Side-chain replacements in a nanobody against an Enterococcaceae antirepressor

The target is an antirepressor from Enterococcaceae, possibly a single domain of it: MPDSNVGREKVLQYLKENNIQKIDLAVLYGIPKQDISNYLEGKLVDTPKAKQLLVKIIADFKIR

The starting binder is a nanobody of 122 residues: EVQLLESGGGEVQPGGSLRLSCAASGFNAITLLSSWYRQAPGKQREWVSTITGDGKIYYAESVKGRFTISRDNAKNTLYLQMSSLRAEDTAVYYCAKFYRLGLPGATIQRSWGQGTLVTVKP

Structure prediction before any mutation:
């Protein structure tokens, strides 16, 4: 698995390029929109839940 | 691949109503969510509304109480009923769908329609 910072940067770029907004992820993963923001770009980026979310997004969308 | 085609756009006076349709065509796809987005000239594409595969509905604050998302599963069609339209609702409206194709466990894919123009006269 790539380093979590590298994985997060790839996820953020993919979301931007494909116009995938936090509300889309909130609905897809059953996670409050504010928590999505915190896990991907905020104070919770280093938590186990944020890392699990990144892995799940990478797998679900086949982000390379 | 799922193909999406919007229709129903046009010109309308302020306070008017319009219903947009989005026909989905293709093969077996498991729909995760269907959404409407819009893009005004010179602005980024913004989320308007979502309906999930199990029927949960969400709206952007700017359209709550004025727009209603719905679908007809028999016709594979998504709708957006717009009422109390304002000049700021002028935009190209896009439907979008997140789905999985083929076998269980397939990755999530995203399709966009080509857009339908809604113009609310000043």
């Amino acid at each position: 698995m790539p380093d979590s910072n590298v994985g997060r940067e790839k996820v953020l770029q993919y979301l931007k390029e494909n116009n995938i907004q936090k509300i889309d992820l909130a609905v897809l993963y059953g996670i409050p929109k504010q928590d999505i923001s915190n896990y991907l770009e905020g104070k919770l980026v280093d938590t186990p839940k944020a890392k699990q979310l990144l892995v799940k997004i990478i797998a679900d969308f086949k982000i390379r | 691949e799922v193909q999406l085609l919007e229709s129903g756009g046009g010109e309308v006076q302020p306070g008017g109503s319009l219903r947009l349709s989005c026909a989905a065509s293709g093969f077996n796809a498991i729909t995760l969510l269907s959404s409407w987005y819009r893009q005004a000239p010179g602005k980024q594409r913004e989320w308007v509304s979502t309906i999930t595969g199990d029927g949960k509905i969400y709206y952007a604050e700017s359209v709550k109480g004025r727009f209603t998302i719905s679908r007809d599963n028999a016709k594979n069609t998504l709708y957006l009923q717009m009422s109390s339209l304002r000049a700021e609702d002028t935009a190209v409206y896009y439907c979008a769908k997140f789905y999985r194709l083929g076998l269980p466990g397939a990755t999530i894919q995203r399709s966009w329609g080509q857009g339908t123009l809604v113009t609310v006269k000043p």

The site is largely helical. The target offers the nonpolar side chains of I23, V27, L28 and F61 on its helices and I20 in a loop, along with the acids D24 and D60 and polar loop residues such as N19, Q21 and K62. Residues are numbered sequentially along each chain, without an antibody numbering scheme.

The starting binder uses its framework and all three complementarity-determining regions (CDRs). Its L32 and L33 in CDR1 and Y58 in CDR2 cover target V27 and L28 between them. In the framework, W47 meets target I23, while Y37 lies against target Q21 and hydrogen-bonds to D24. From CDR3, F98, T107 and I108 gather around target residues D60 to K62, and R100 and R110 form salt bridges with target D60 and D24, respectively.

Each step makes one replacement in the parent, the best design so far, and is judged against it. All structures and outcomes here are computational predictions, assessed at the interface, and none is measured.

The first step is T107->P, in CDR3. All told, this variant is predicted to bind the target more strongly. The threonine rests against target D60 and K62, whereas the proline lies against F61 and K62. Its nonpolar ring plausibly suits the aromatic neighbor, and its restricted backbone may steady the loop beside binder I108, which makes a main-chain hydrogen bond with target D60. P107 is carried forward.

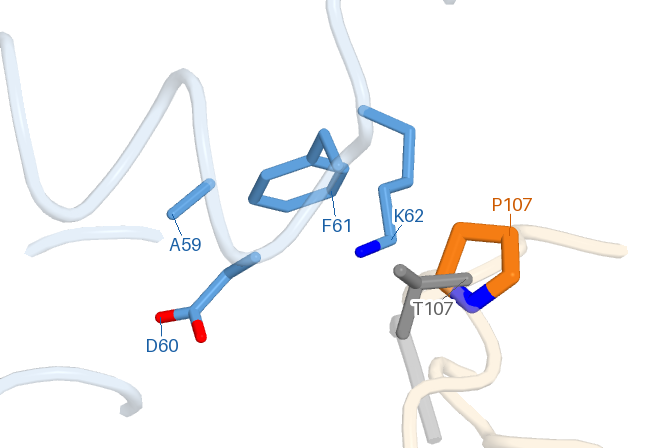
T107->P beside target A59, D60, F61 and K62, with the old side chain in gray, the new one in orange and target residues in blue. Only one of the repeated predictions is pictured each time, with dashes for its possible hydrogen bonds; only those that persist from model to model count as bonds in the text.

R110->Q, within the binder's CDR3, has a neutral influence on predicted binding. The arginine forms a salt bridge with target D24 and a hydrogen bond to the backbone of N19. Glutamine only grazes target N18, N19 and I20. That these polar bonds can go without penalty suggests that they do little more than repay the cost of taking a flexible, charged side chain out of water. The parent keeps R110.

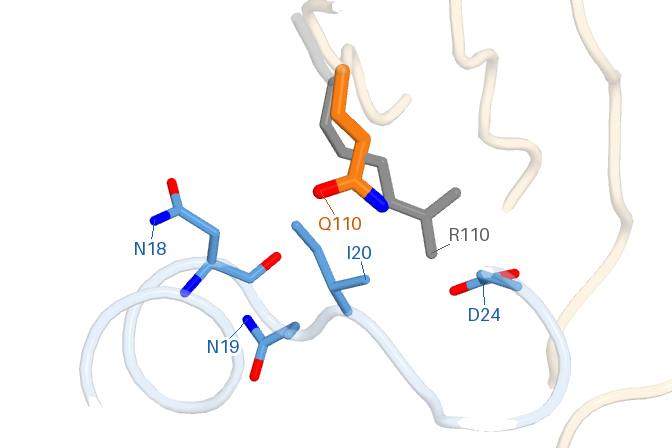
R110->Q with target N18, N19, I20 and D24.

Think of F98->L, near the start of CDR3, as an upgrade to predicted binding. Phenylalanine contacts target I20, D24 and F61; leucine keeps the nonpolar partners and leaves D24. A reasonable inference is that the smaller side chain serves the hydrophobic surface without pressing a ring against a carboxylate. L98 joins P107 in the parent.

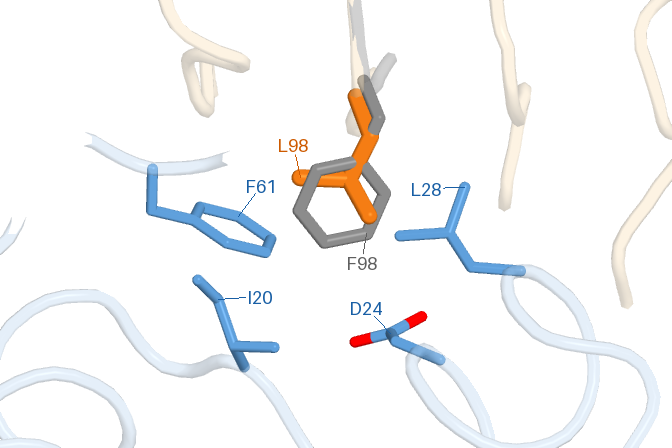
F98->L with target I20, D24, L28 and F61.

The next step is L103->E, farther along CDR3. All told, the variant binds no differently in the model. Neither leucine nor glutamate keeps up any contact with the target, so even a change from hydrocarbon to negative charge has little to act on. L103 stays.

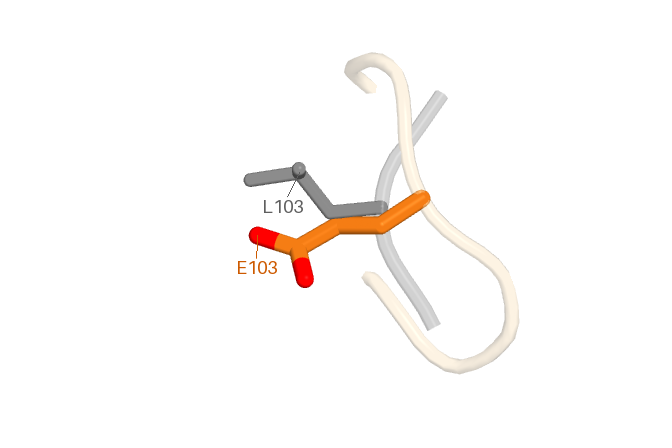
L103->E, with no target residue near enough to be drawn.

Y58->L, within the binder's CDR2, is neutral for computed binding. Both side chains lie against target V27, and binder I108 picks up a contact with target L28. The valine seems as well served by an aliphatic partner as by an aromatic one, and the added contact brings no evident benefit. The parent retains Y58.

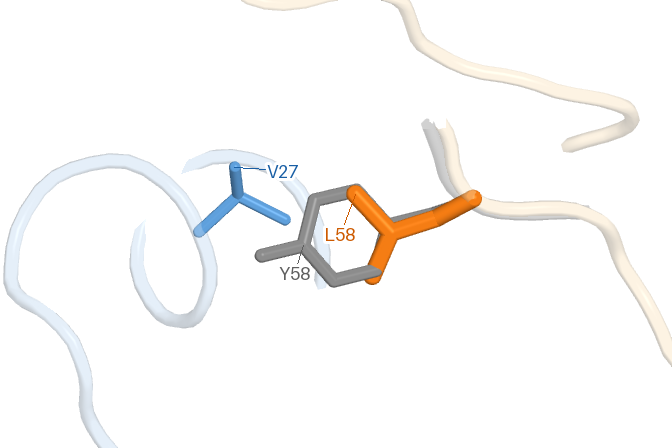
Y58->L with target V27.

Think of T52->M, also in CDR2, as a neutral replacement for predicted binding. Threonine scarcely reaches target V27, while the longer methionine settles against it. Meanwhile binder L33 loses its contact with target D24. The gain and loss may offset each other, or V27 may already be adequately covered. T52 remains.

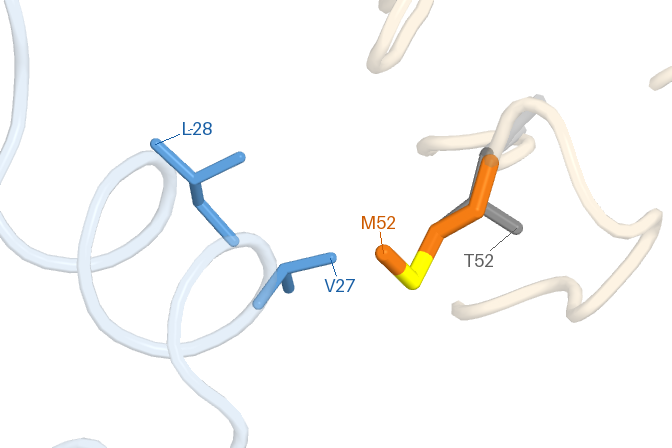
T52->M with target V27 and L28.

In CDR1, the L32->F variant is, all told, expected to bind no differently from the parent. Phenylalanine rests on target L28 just as leucine does. Over in CDR3, the backbone of binder G105 gains a hydrogen bond to target K62, and binder R100 loses its salt bridge with target D60. A replacement can thus alter modelled contacts in another loop with no net effect. L32 is kept.

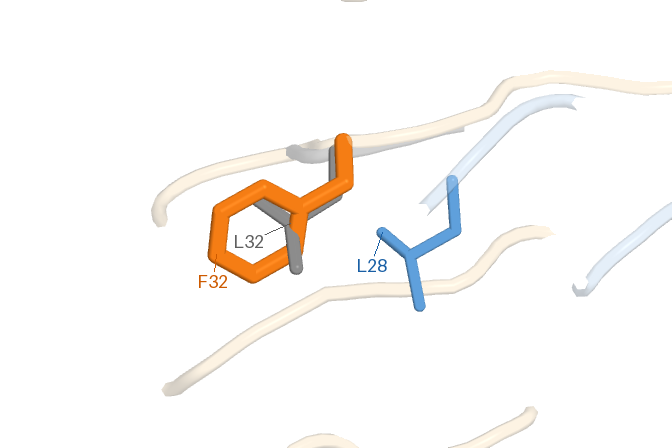
L32->F with target L28.

R100->H, within CDR3, neither favors nor disfavors predicted binding. Arginine pairs with target D60, whereas the shorter, mostly uncharged histidine finds no lasting partner. As in the preceding step, this salt bridge appears dispensable, perhaps because water competes well for both charges. The parent is unchanged.

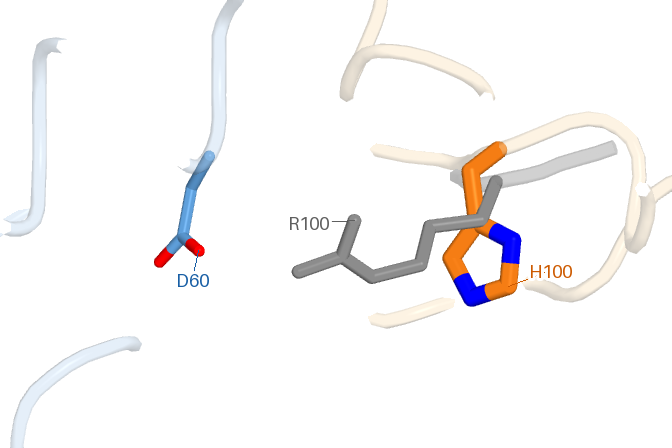
R100->H with target D60.

Think of Y58->F as neutral for modelled binding. This CDR2 replacement removes only the hydroxyl group, and the ring continues to lie against target V27. Taken with the leucine variant, it suggests that nonpolar surface is what the position contributes. Y58 stays in place.

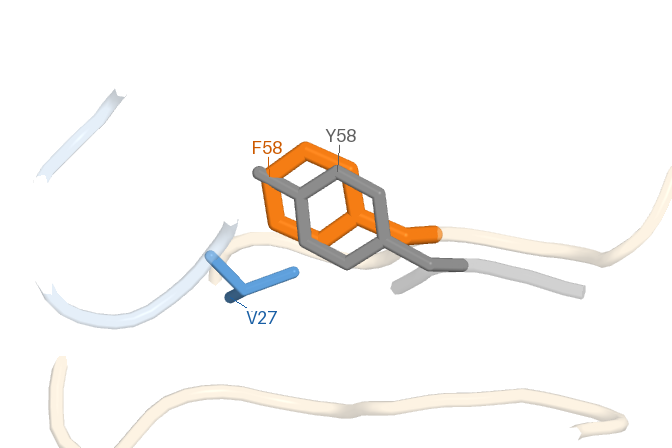
Y58->F with target V27.

Back in CDR3, the L98->I variant is on balance predicted to bind much as the parent does. Leucine contacts target I20 and F61, but its isomer, which branches closer to the backbone, contacts D24 instead. Trading nonpolar partners for an acid might seem costly, and the contacts do not explain why it is tolerated in this parent. L98 is retained.

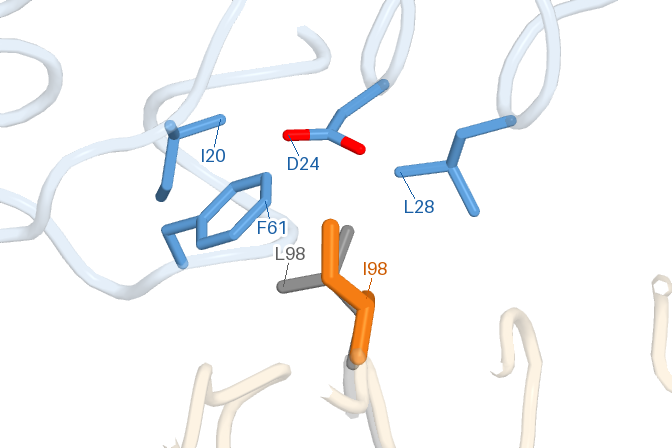
L98->I with target I20, D24, L28 and F61.

N28->T, within the binder's CDR1, has a neutral influence on computed binding. Neither asparagine nor threonine engages the target consistently, so one small polar residue simply stands in for another outside the contact surface. The binder keeps N28.

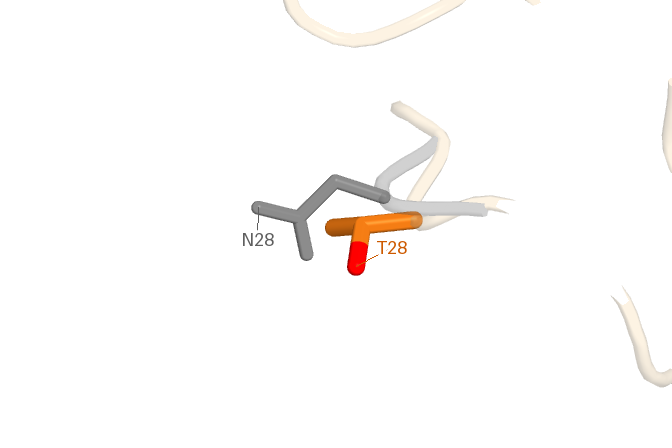
Binder N28->T, with no target residue close enough to appear.

Think of L33->M, in the same loop, as making no difference to predicted binding. In this parent the leucine touches target D24 and V27. Methionine keeps both and extends to target L28, which binder I108 now also reaches. A flexible nonpolar chain evidently fits, but a broader contact need not be a better one, possibly because ordering methionine has its own cost. L33 stays.

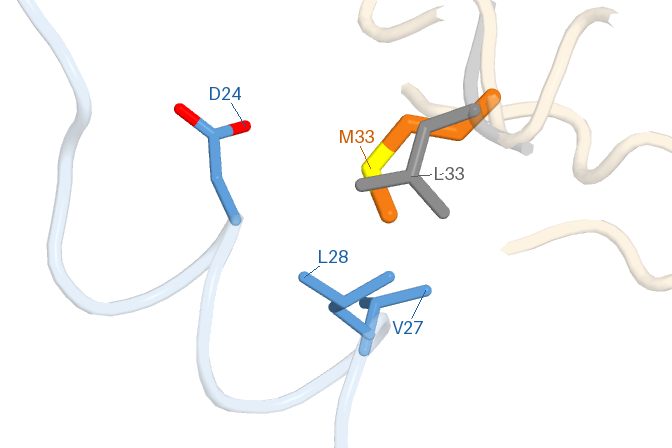
L33->M with target D24, V27 and L28.

The next step is R110->P, in CDR3. All told, the variant is predicted to bind more strongly. Arginine touches target I20, hydrogen-bonds to the N19 backbone and pairs with D24; proline keeps only the I20 contact. Elsewhere, binder S35 gains a hydrogen bond to target D24, binder Y37 closes against that same acid, and binder W47 reaches target K33.

Losing the arginine is unlikely to be the whole explanation, since glutamine here is neutral, albeit in an earlier parent. Proline may constrain the end of CDR3 and let the body of the nanobody settle against the target, with uncharged groups attending to D24. P110 is carried forward with L98 and P107.

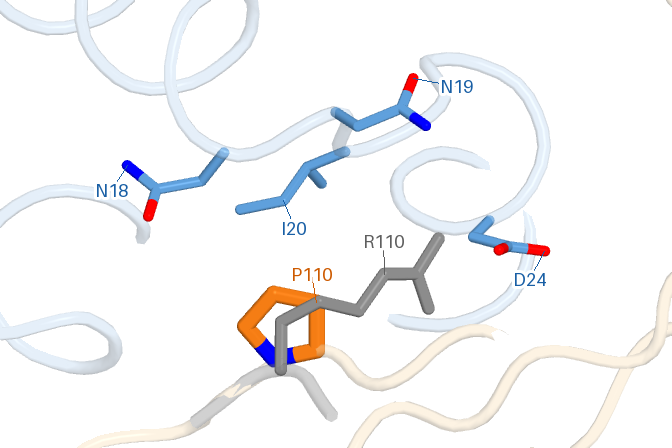
R110->P with target N18, N19, I20 and D24.

Y58->R, within CDR2, disfavors predicted binding. Arginine still lies against target V27, but binder W47 loses target K33, while binder P110 gains a contact with target N18. Since leucine and phenylalanine are tolerated at position 58 in the previous parent, charge is a likely cause: a guanidinium group suits a valine poorly and might also repel target K33. The parent keeps Y58.

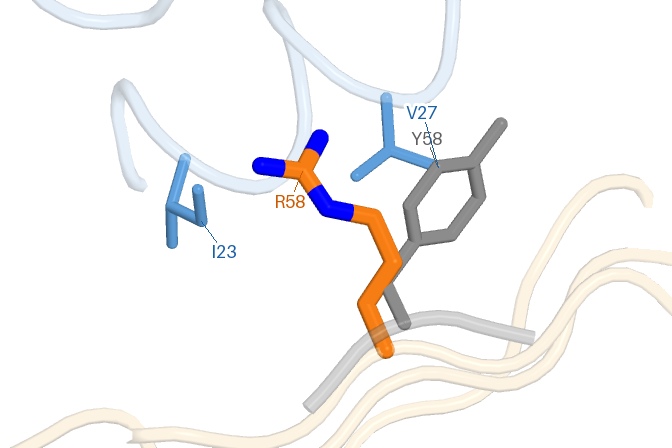
Y58->R with target I23 and V27.

Think of L98->H, in CDR3, as a large downgrade to predicted binding. The parent's leucine rests on target F61. With histidine, the binder cannot be placed reliably on the target, so there are no new contacts to interpret. A polar ring may be hard to bury on this mostly hydrophobic surface, where the larger but nonpolar phenylalanine can be accommodated. L98 remains.

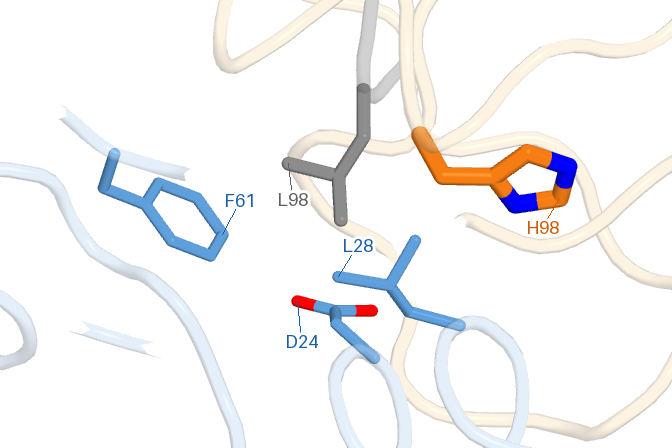
L98->H with target D24, L28 and F61.

All told, the L33->Y variant is expected to bind far more weakly. This CDR1 leucine nestles among target D24, V27 and L28, and with tyrosine no trustworthy arrangement of the complex emerges. Given the earlier tolerance of methionine, the space probably accepts a pliable aliphatic chain but not a broad, rigid ring with a polar tip. L33 is retained.

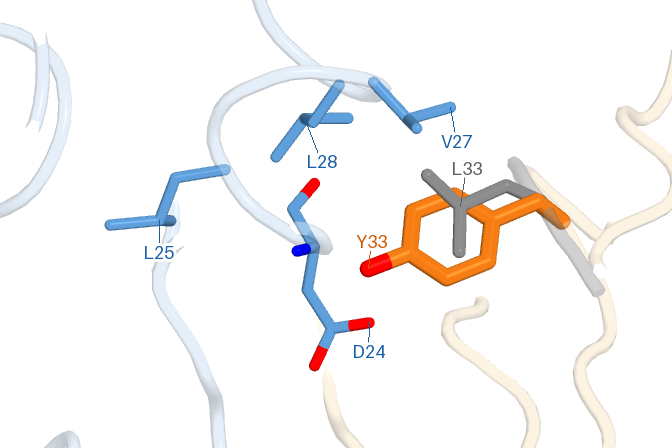
L33->Y with target D24, L25, V27 and L28.

L98->I, now made within a CDR3 that carries P110, disfavors predicted binding. Leucine lies against target F61, whereas isoleucine merely brushes I20. Binder L33 also loses target L28, and target D24 loses both its hydrogen bond from binder S35 and its packing against binder Y37. The same replacement is neutral in the parent with R110. Because those D24 contacts arrive with P110, the newer arrangement may depend more closely on the shape of residue 98. The parent keeps leucine.

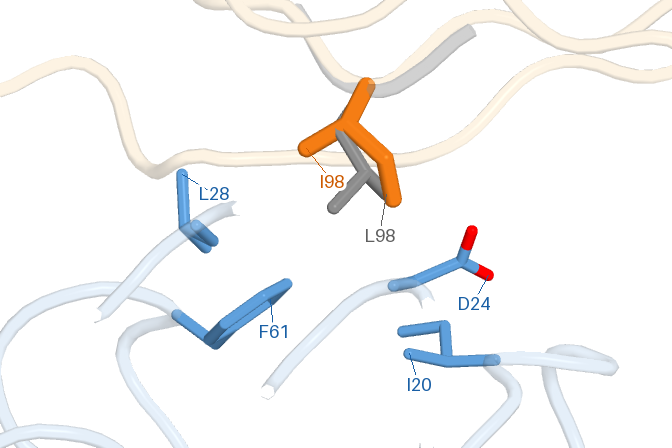
L98->I in the P110 parent, with target I20, D24, L28 and F61.

The best design overall is F98->L + T107->P + R110->P. Its interface is modelled with confidence, and its predicted binding is far better than that of the starting nanobody.

Its sequence is: EVQLLESGGGEVQPGGSLRLSCAASGFNAITLLSSWYRQAPGKQREWVSTITGDGKIYYAESVKGRFTISRDNAKNTLYLQMSSLRAEDTAVYYCAKLYRLGLPGAPIQPSWGQGTLVTVKP

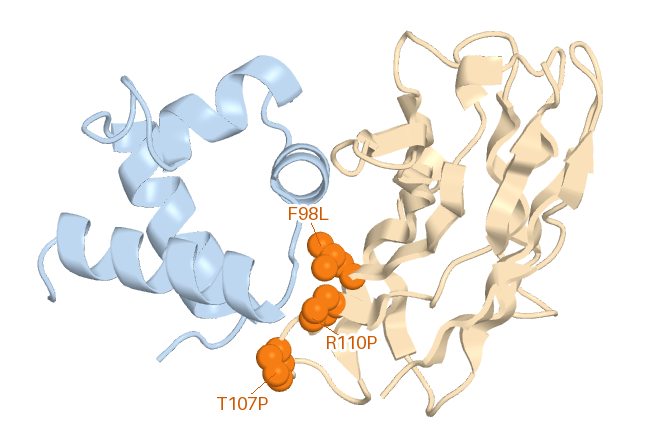
The whole final complex, with the target in pale blue, the binder in pale orange and the side chains that differ from the start as orange spheres.

For this target, the predictions favor compact nonpolar side chains in CDR3: leucine at 98 and proline at 107 against target F61, and proline at 110 against target I20. Binder I108 accompanies them, touching F61 and bonding backbone to backbone with target D60. Around target V27 and L28, the predictions favor leucine or methionine at binder position 33 and an uncharged, hydrophobic residue at 58, where tyrosine, phenylalanine and leucine fare alike. Position 32 accepts leucine or phenylalanine.

In the favored arrangement, the hydroxyl-bearing binder residues S35 and Y37 hydrogen-bond to target D24. Binder W47 covers target I23 and K33, T50 meets target V27, and W112 lies along target N19 and Q21, though none of these binder positions is varied here. The salt bridges from binder positions 100 and 110 appear dispensable, and the replacements at 28, 52 and 103 offer no predicted gain. The things to avoid, by these predictions, are tyrosine at 33, arginine at 58 and histidine at 98, along with isoleucine at 98 once P110 is present.